# A minibinder against the copper resistance protein NlpE

The target, NlpE from Sphingomonas (possibly a single domain): MIRPGLMLAALLMAPAPAMAEPQGLPGHYYLSGMTEVGSELLLRGDGRYRWMLAYGALDLAVEGSWTRSGDMLTLVADPGTLAEDGMESIFARMVLRIEHDGALVPTENLRGAYRKAP

The starting 73-residue binder: MRIYARVENPSEEENPDGYLRVEVIVETDDGELYEFFVRYRREDLEGDDEDGLIEEVLRDARRKAEAYLALIR

Here is the predicted structure of the unmutated complex.
């Protein structure tokens, strides 16, 4: 006595409900994980960014445009807005890795991670 | 770490655009060299004369260099 007990519910692939995207990249981020360093990153939905860093006597600000490719976020300062050989120049282009939890981790020059304000 | 700092354009004739420029060279204990420039708008400084302005910017540039190196290393 053989019972084919396979009830293949042909799973109708119901379309997933249209979900609002979780908060995307645009937002206001604060650097954590670097003692006594204050740094903020504002990403706008229009593709603009503003970045600042304060550490002791060091007080830097950069603005420009951001782009995303996969899990990499690239910030590029506006042409001609930084002193050519000033301290800001190493931050003229910043590349950050986008972590699964939404943190933005600098790939060079800085330690720590940028996280959205609560 | 050794920090060398020098004002490139200390006199008014040399800074007609109103900016003093400071060259900073840092040699780390392991022999790495960093060079950068810091600009100061003369209007933002507190010094009353050329020597005072020079001392002010050199002090500040050294402090900035120390912070910068601590930040990136």
């Amino acid at each position: 006595m053989i019972r084919p007990g396979l009830m293949l519910a042909a799973l109708l692939m119901a379309p997933a409900p249209a979900m609002a995207e979780p908060q995307g990249l645009p937002g206001h981020y604060y650097l954590s994980g670097m003692t006594e360093v204050g740094s903020e990153l504002l990403l706008r939905g229009d593709g603009r960014y503003r970045w600042m860093l304060a550490y002791g006597a060091l007080d830097l600000a950069v603005e420009g445009s951001w782009t995303r490719s996969g899990d990499m976020l690239t910030l590029v300062a506006d042409p001609g807005t930084l002193a050519e050989d000033g301290m800001e120049s190493i931050f003229a282009r910043m590349v950050l890795r986008i972590e699964h939890d939404g943190a933005l981790v600098p790939t060079e020059n800085l330690r720590g991670a940028y996280r959205k304000a609560p | 770490m050794r920090i060398y700092a020098r004002v490139e354009n200390p006199s008014e004739e040399e800074n007609p655009d109103g900016y003093l420029r400071v060259e900073v060279i840092v040699e780390t204990d392991d022999g790495e060299l960093y060079e950068f420039f810091v600009r100061y708008r003369r209007e933002d400084l507190e010094g009353d004369d050329e020597d005072g302005l020079i001392e002010e910017v050199l002090r500040d540039a050294r402090r900035k260099a120390e912070a910068y190196l601590a930040l990136i290393r």

The target offers a largely hydrophobic site, including Met87, Ile90 and Phe91 in helical segments, Leu53, Tyr55 and Leu58 on strands, and Val37, Ala57, Asp85 and Leu110 in loops. The binder meets it with its helix and third strand.

However plausible they seem, all structures and binding effects here are computed, not measured. Each candidate carries one binder mutation and is compared with the parent sequence, the best design so far.

## The helix face

What does leucine in place of Lys64, in the helix, do? Computed binding goes down sharply. The lysine touches target Ala57 and Met87 and hydrogen-bonds to the Ala57 backbone. Leucine's side chain cannot make that bond, which may be why the candidate has no reliable placement.

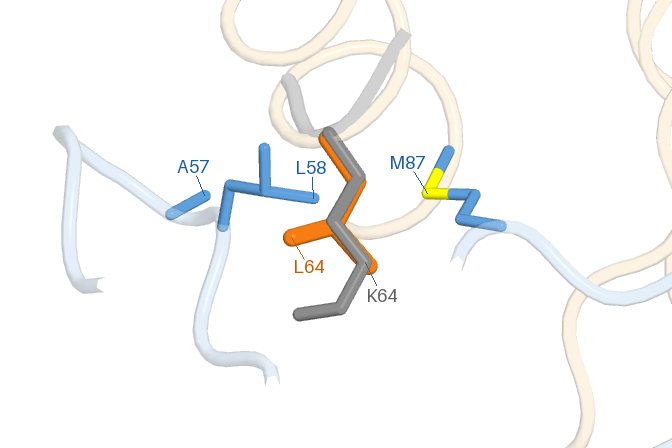
Leucine (orange) in place of Lys64 (gray), laid onto the parent's pose, with target Ala57, Leu58 and Met87 (blue). In every panel, a dashed line is a polar contact in that particular model; the discussion ignores those that don't recur across predictions.

How does threonine in place of Leu71, near the helix's end, fare? It comes out far behind in the prediction. Leucine nestles among target Val37, Leu53, Tyr55, Phe91 and Leu110. Shorter, polar threonine probably cannot fill this greasy pocket, and no dependable complex emerges.

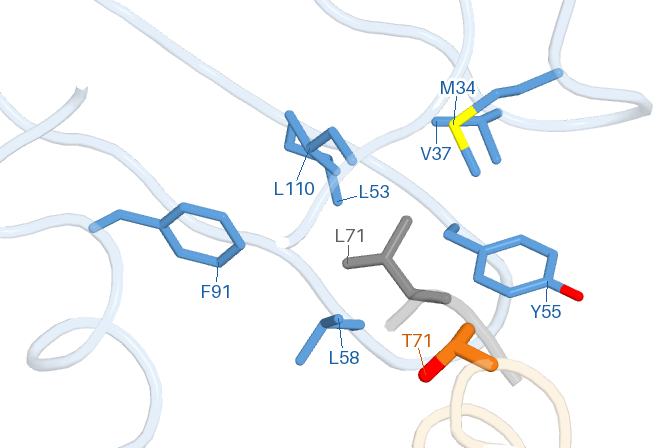
Threonine in place of Leu71, laid onto the parent's pose, with target Val37, Leu53, Tyr55, Phe91 and Leu110.

What about serine in place of Ala67, a turn earlier? Computed binding is about unchanged. Alanine rests against target Tyr55, whereas serine meets Gly56, Ala57 and Leu58 and hydrogen-bonds to the Ala57 backbone. The exchange appears even, and alanine stays.

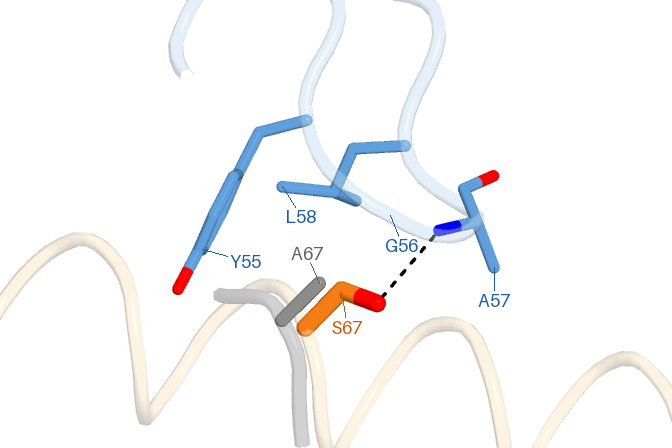
Serine in place of Ala67, with target Tyr55, Gly56, Ala57 and Leu58.

And glutamate in place of Asp60, further up the helix? The calculation disfavors it. Aspartate only grazes target Ala57, yet lengthening it while keeping the charge leaves the binder's placement uncertain. So faint a contact does not explain the loss.

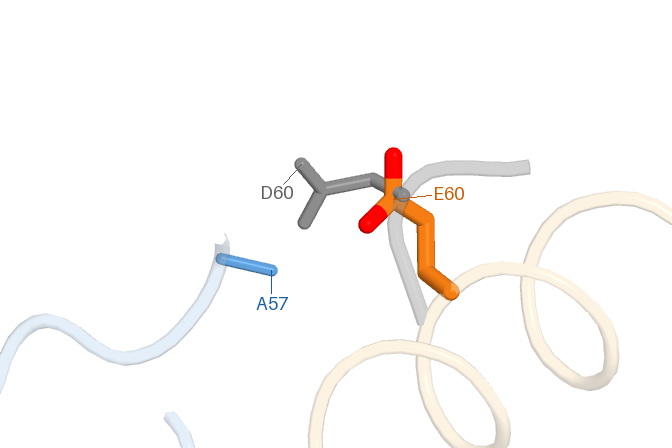
Glutamate in place of Asp60, with target Ala57.

What follows from proline in place of Tyr68, within the helix? It is predicted to destabilize the complex severely. Tyrosine lies against target Met87 and Ile90. Proline removes that bulk and lacks the backbone NH a helix uses, so the absence of a credible pose may also reflect a distorted binder.

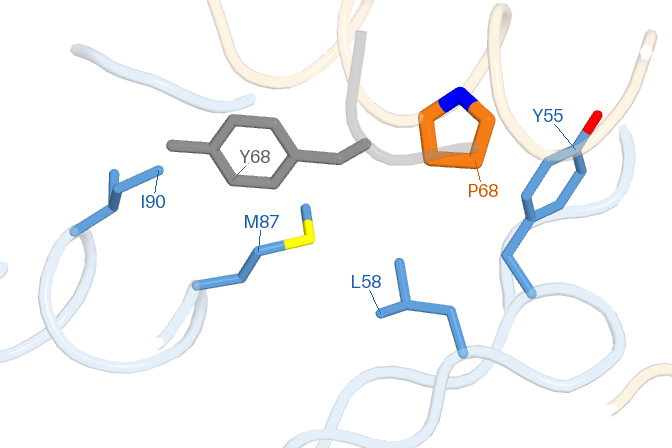
Proline in place of Tyr68, with target Tyr55, Leu58, Met87 and Ile90.

## The third strand

How does valine in place of the strand's Phe37 compare? It comes out ahead in the prediction and joins the parent sequence. Both residues touch target Asp85 and form a backbone-to-backbone hydrogen bond with it. Since those contacts persist, the gain may come from valine's β-branched shape, which suits strands.

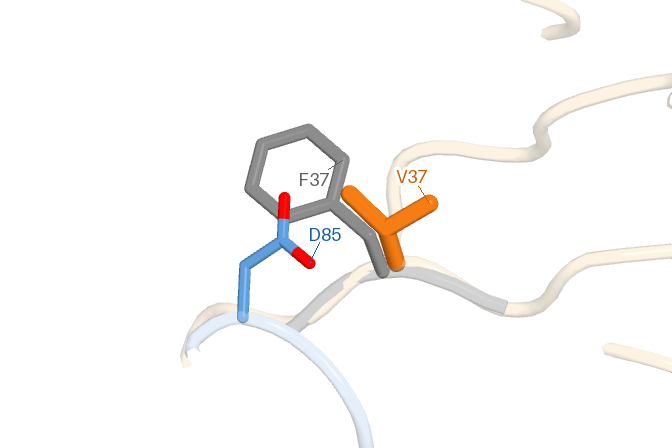
Valine in place of Phe37, with target Asp85.

What happens with arginine in place of Glu32, earlier on the strand? Computed binding goes down steeply. Glutamate has no lasting contact with the target, yet the candidate cannot be placed with confidence. The charge reversal might disturb the binder itself or its longer-range electrostatics.

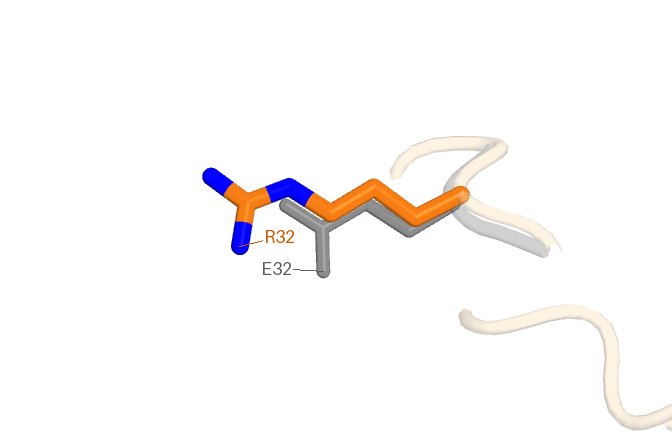
Arginine in place of Glu32, laid onto the parent's pose, with no target residue near enough to draw.

And glycine in place of Val38, on the same strand? This mutation is predicted to diminish binding greatly. Valine leans on target Met87. Glycine removes that surface and probably loosens the strand beside the Asp85 hydrogen bond, and no trustworthy pose results.

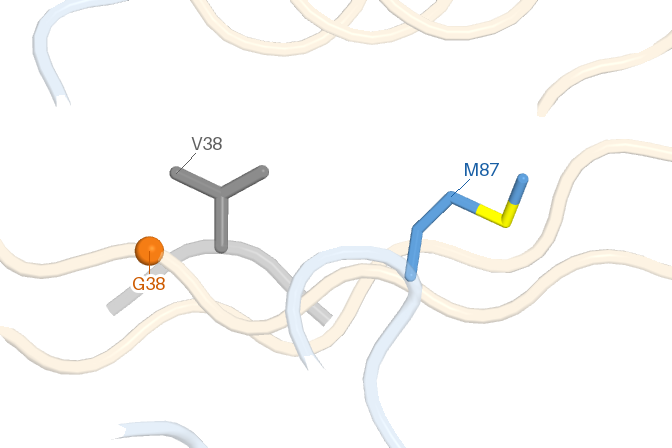
Glycine in place of Val38, with target Met87.

## The helix and its tail

What does leucine in place of Tyr68 do? It is predicted to boost binding and is carried forward alongside binder Val37. In the parent, tyrosine touches target Leu58, Met87 and Ile90; leucine keeps the first two. Meanwhile binder Phe36 reaches target Ile90, Leu71 reaches target Met34, and Ile72 reaches target Asn109. A smaller, helix-friendly hydrophobe seems to let its neighbors settle closer.

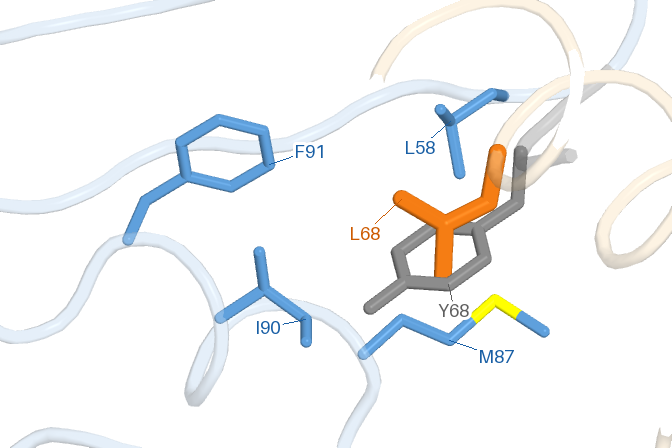
Leucine in place of Tyr68, with target Leu58, Met87, Ile90 and Phe91.

How does serine in place of Ala67 fare in this parent? It is strongly disfavored by the calculation. Serine keeps alanine's contact with target Tyr55 and hydrogen-bonds to it. Binder Leu71 also gains a backbone hydrogen bond to target Arg111, and Ile72 meets target Phe91. These additions do not account for the drop. The same mutation was neutral earlier, so its effect evidently depends on the surrounding sequence.

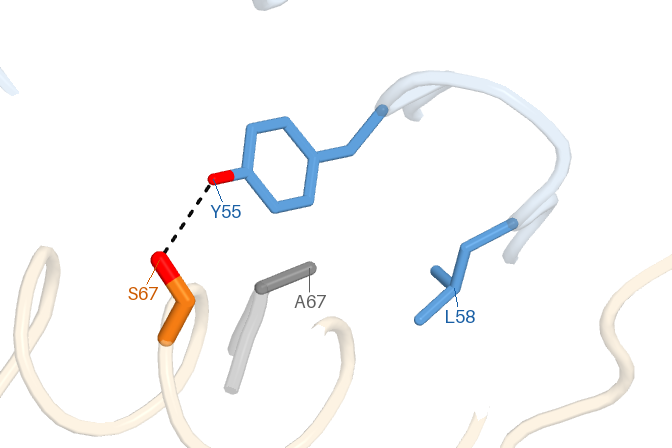
Serine in place of Ala67, with target Tyr55 and Leu58.

What about glutamine in place of Arg73, the terminal residue? The prediction is essentially level, so arginine remains. Arginine only brushes target Arg111, while glutamine makes a backbone hydrogen bond to it, and binder Lys64 picks up target Leu58. A bond at a presumably mobile chain end may be worth little.

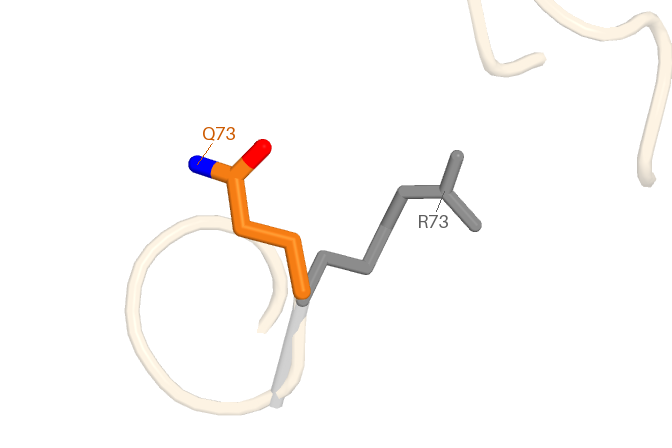
Glutamine in place of Arg73, with no target residue near enough to draw.

What comes of tyrosine in place of Asp60? Computed binding goes down a long way. The faint contact with target Ala57 disappears, as does binder Lys64's hydrogen bond to that residue. Given the glutamate result, aspartate's short reach and charge may together help position Lys64, one turn away.

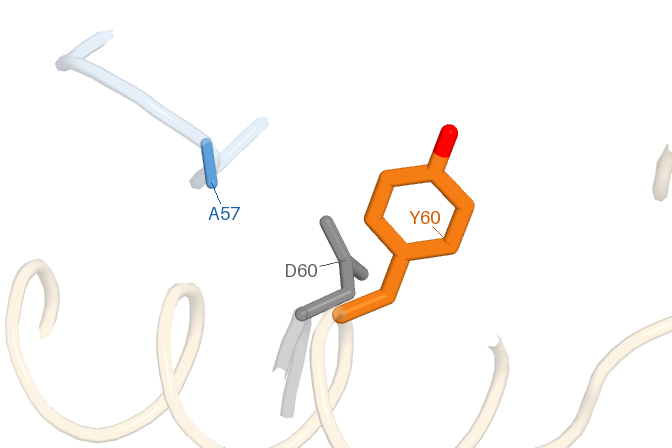
Tyrosine in place of Asp60, with target Ala57.

And arginine in place of Ala70, late in the helix? Computed binding holds about steady, and the parent stands. Alanine skims target Tyr55 and Arg111, whereas arginine lies against Tyr55. This position probably has room for a long side chain but little to gain from it.

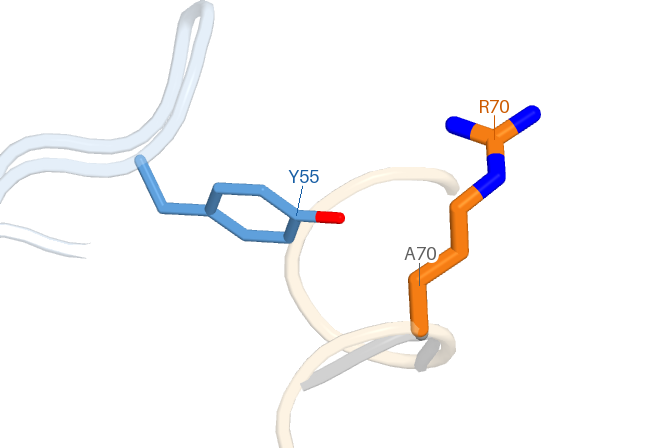
Arginine in place of Ala70, with target Tyr55.

How does isoleucine in place of Lys64 compare? It comes out far behind in the prediction. Isoleucine touches target Tyr55, Ala57 and Leu58 but loses the hydrogen bond, and the binder shifts. Binder Glu35 takes over from Val37 in bonding to the target's Asp85 backbone and also bonds to Met87. Binder Tyr34 meets target Met87, while Phe36 leaves target Ile90. Together with the leucine result, this suggests lysine's polar tip helps hold the binder in register.

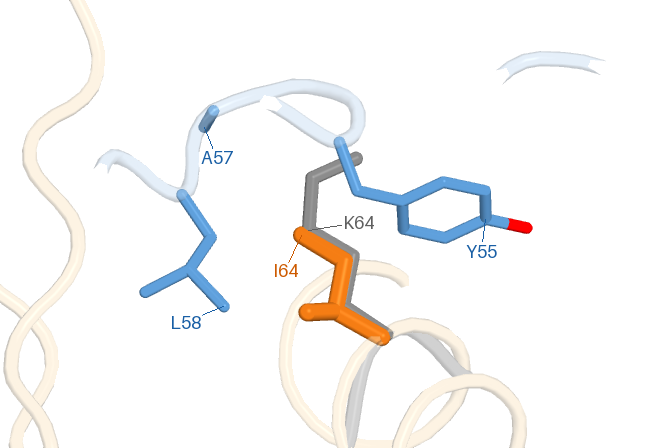
Isoleucine in place of Lys64, the old binder laid onto the new pose, with target Tyr55, Ala57 and Leu58.

What does tryptophan in place of Leu71 do? It is predicted to destabilize the complex substantially. The ring keeps target Met34, Val37, Leu53 and Leu110 and reaches Leu31, but gives up Tyr55 and Phe91. Since threonine also fell far behind, the pocket appears to select for leucine's size and shape as well as its hydrophobicity.

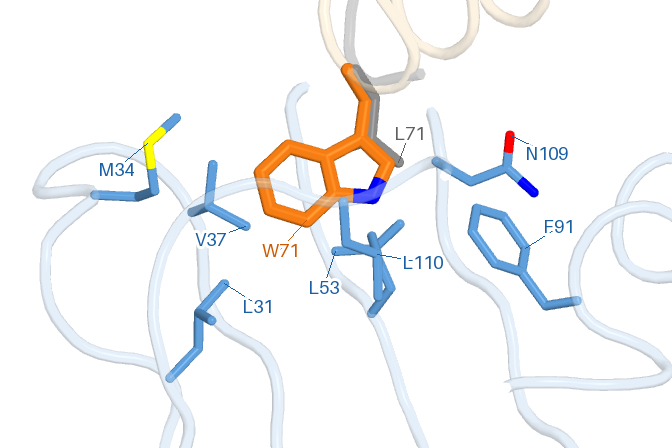
Tryptophan in place of Leu71, with target Leu31, Met34, Val37, Leu53, Phe91 and Leu110.

What about methionine in place of the helix's Ala65? The calculation shows no clear preference, and alanine is retained. Methionine firms up a marginal contact with target Met87 and binder Phe36 gains target Gly86, but binder Ala67 loses target Tyr55. These changes plausibly cancel.

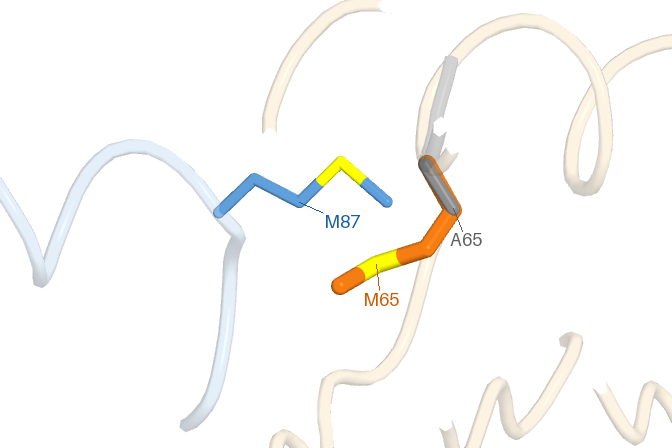
Methionine in place of Ala65, with target Met87.

How does leucine in place of Ile72, at the helix's end, fare? It is predicted to diminish binding. Both isomers touch target Asn109, but binder Val38 loses target Met87 and Leu71 loses target Met34. The different branching may alter how the binder seats.

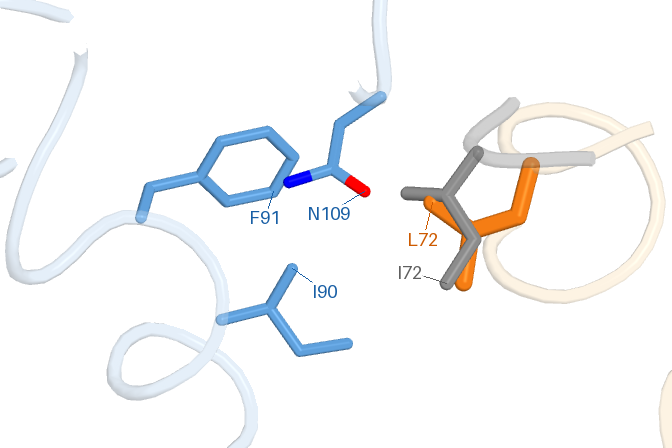
Leucine in place of Ile72, with target Ile90, Phe91 and Asn109.

And threonine in place of Ile72? It comes out behind in the prediction. The contact with target Asn109 survives, so the contacts offer no explanation. Threonine keeps β-branching and leucine keeps hydrophobic bulk, which suggests the position prefers both together.

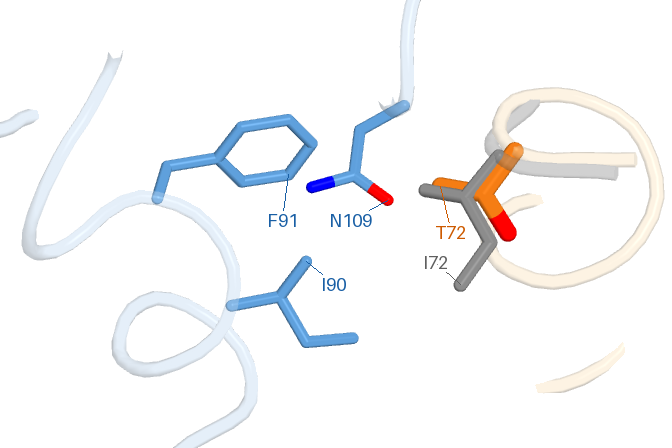
Threonine in place of Ile72, with target Ile90, Phe91 and Asn109.

What happens with phenylalanine in place of Ala67? Computed binding goes down heavily. The ring adds target Met34 and Val37 to the Tyr55 contact, but binder Lys64 loses its hydrogen bond, Phe36 loses target Ile90, and Ile72 loses target Asn109. Its bulk probably props the helix away. In this parent, neither a small polar nor a large aromatic replacement matches alanine.

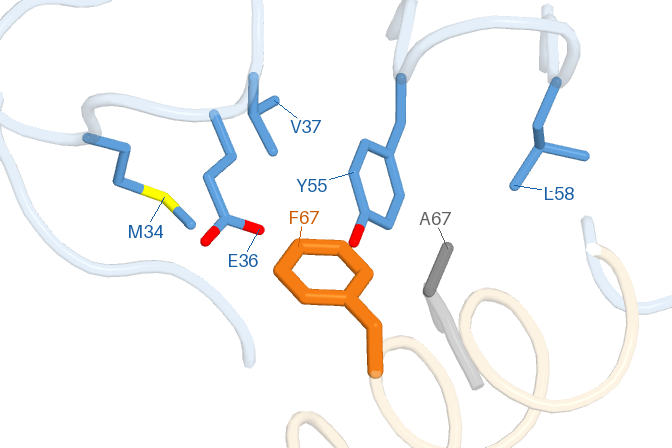
Phenylalanine in place of Ala67, with target Met34, Glu36, Val37, Tyr55 and Leu58.

## The whole interface

The best design carries valine in place of Phe37 and leucine in place of Tyr68. It comes out far ahead of the start in the prediction, with a confidently modelled interface.

Its sequence: MRIYARVENPSEEENPDGYLRVEVIVETDDGELYEFVVRYRREDLEGDDEDGLIEEVLRDARRKAEALLALIR

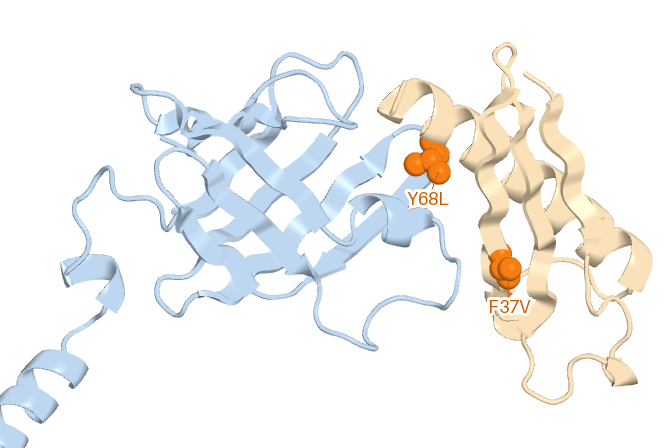
The final complex, with the target pale blue, the binder pale orange and the mutated side chains as orange spheres.

On the binder's helix, the predictions favor leucine at 71 for the target's hydrophobic pocket, leucine at 68 against target Leu58 and Met87, and lysine at 64 to hydrogen-bond to the target's Ala57 backbone. They also prefer alanine at 67 beside target Tyr55, isoleucine at 72 beside target Asn109, and aspartate at 60.

On the strand, they favor valine at 37, whose backbone pairs with target Asp85, and valine at 38 against target Met87. Binder Tyr34, Phe36 and Arg39 also touch the target, though no mutation tests them. Positions 65, 70 and 73 each tolerate the one replacement tried.

The calculations argue against proline at 68, glycine at 38, charge reversal at 32, purely hydrophobic side chains at 64, and bulky rings at 60, 67 or 71. Above all, they favor side chains that fit the available space while preserving the hydrogen bonds to the target's Ala57 and Asp85 backbones.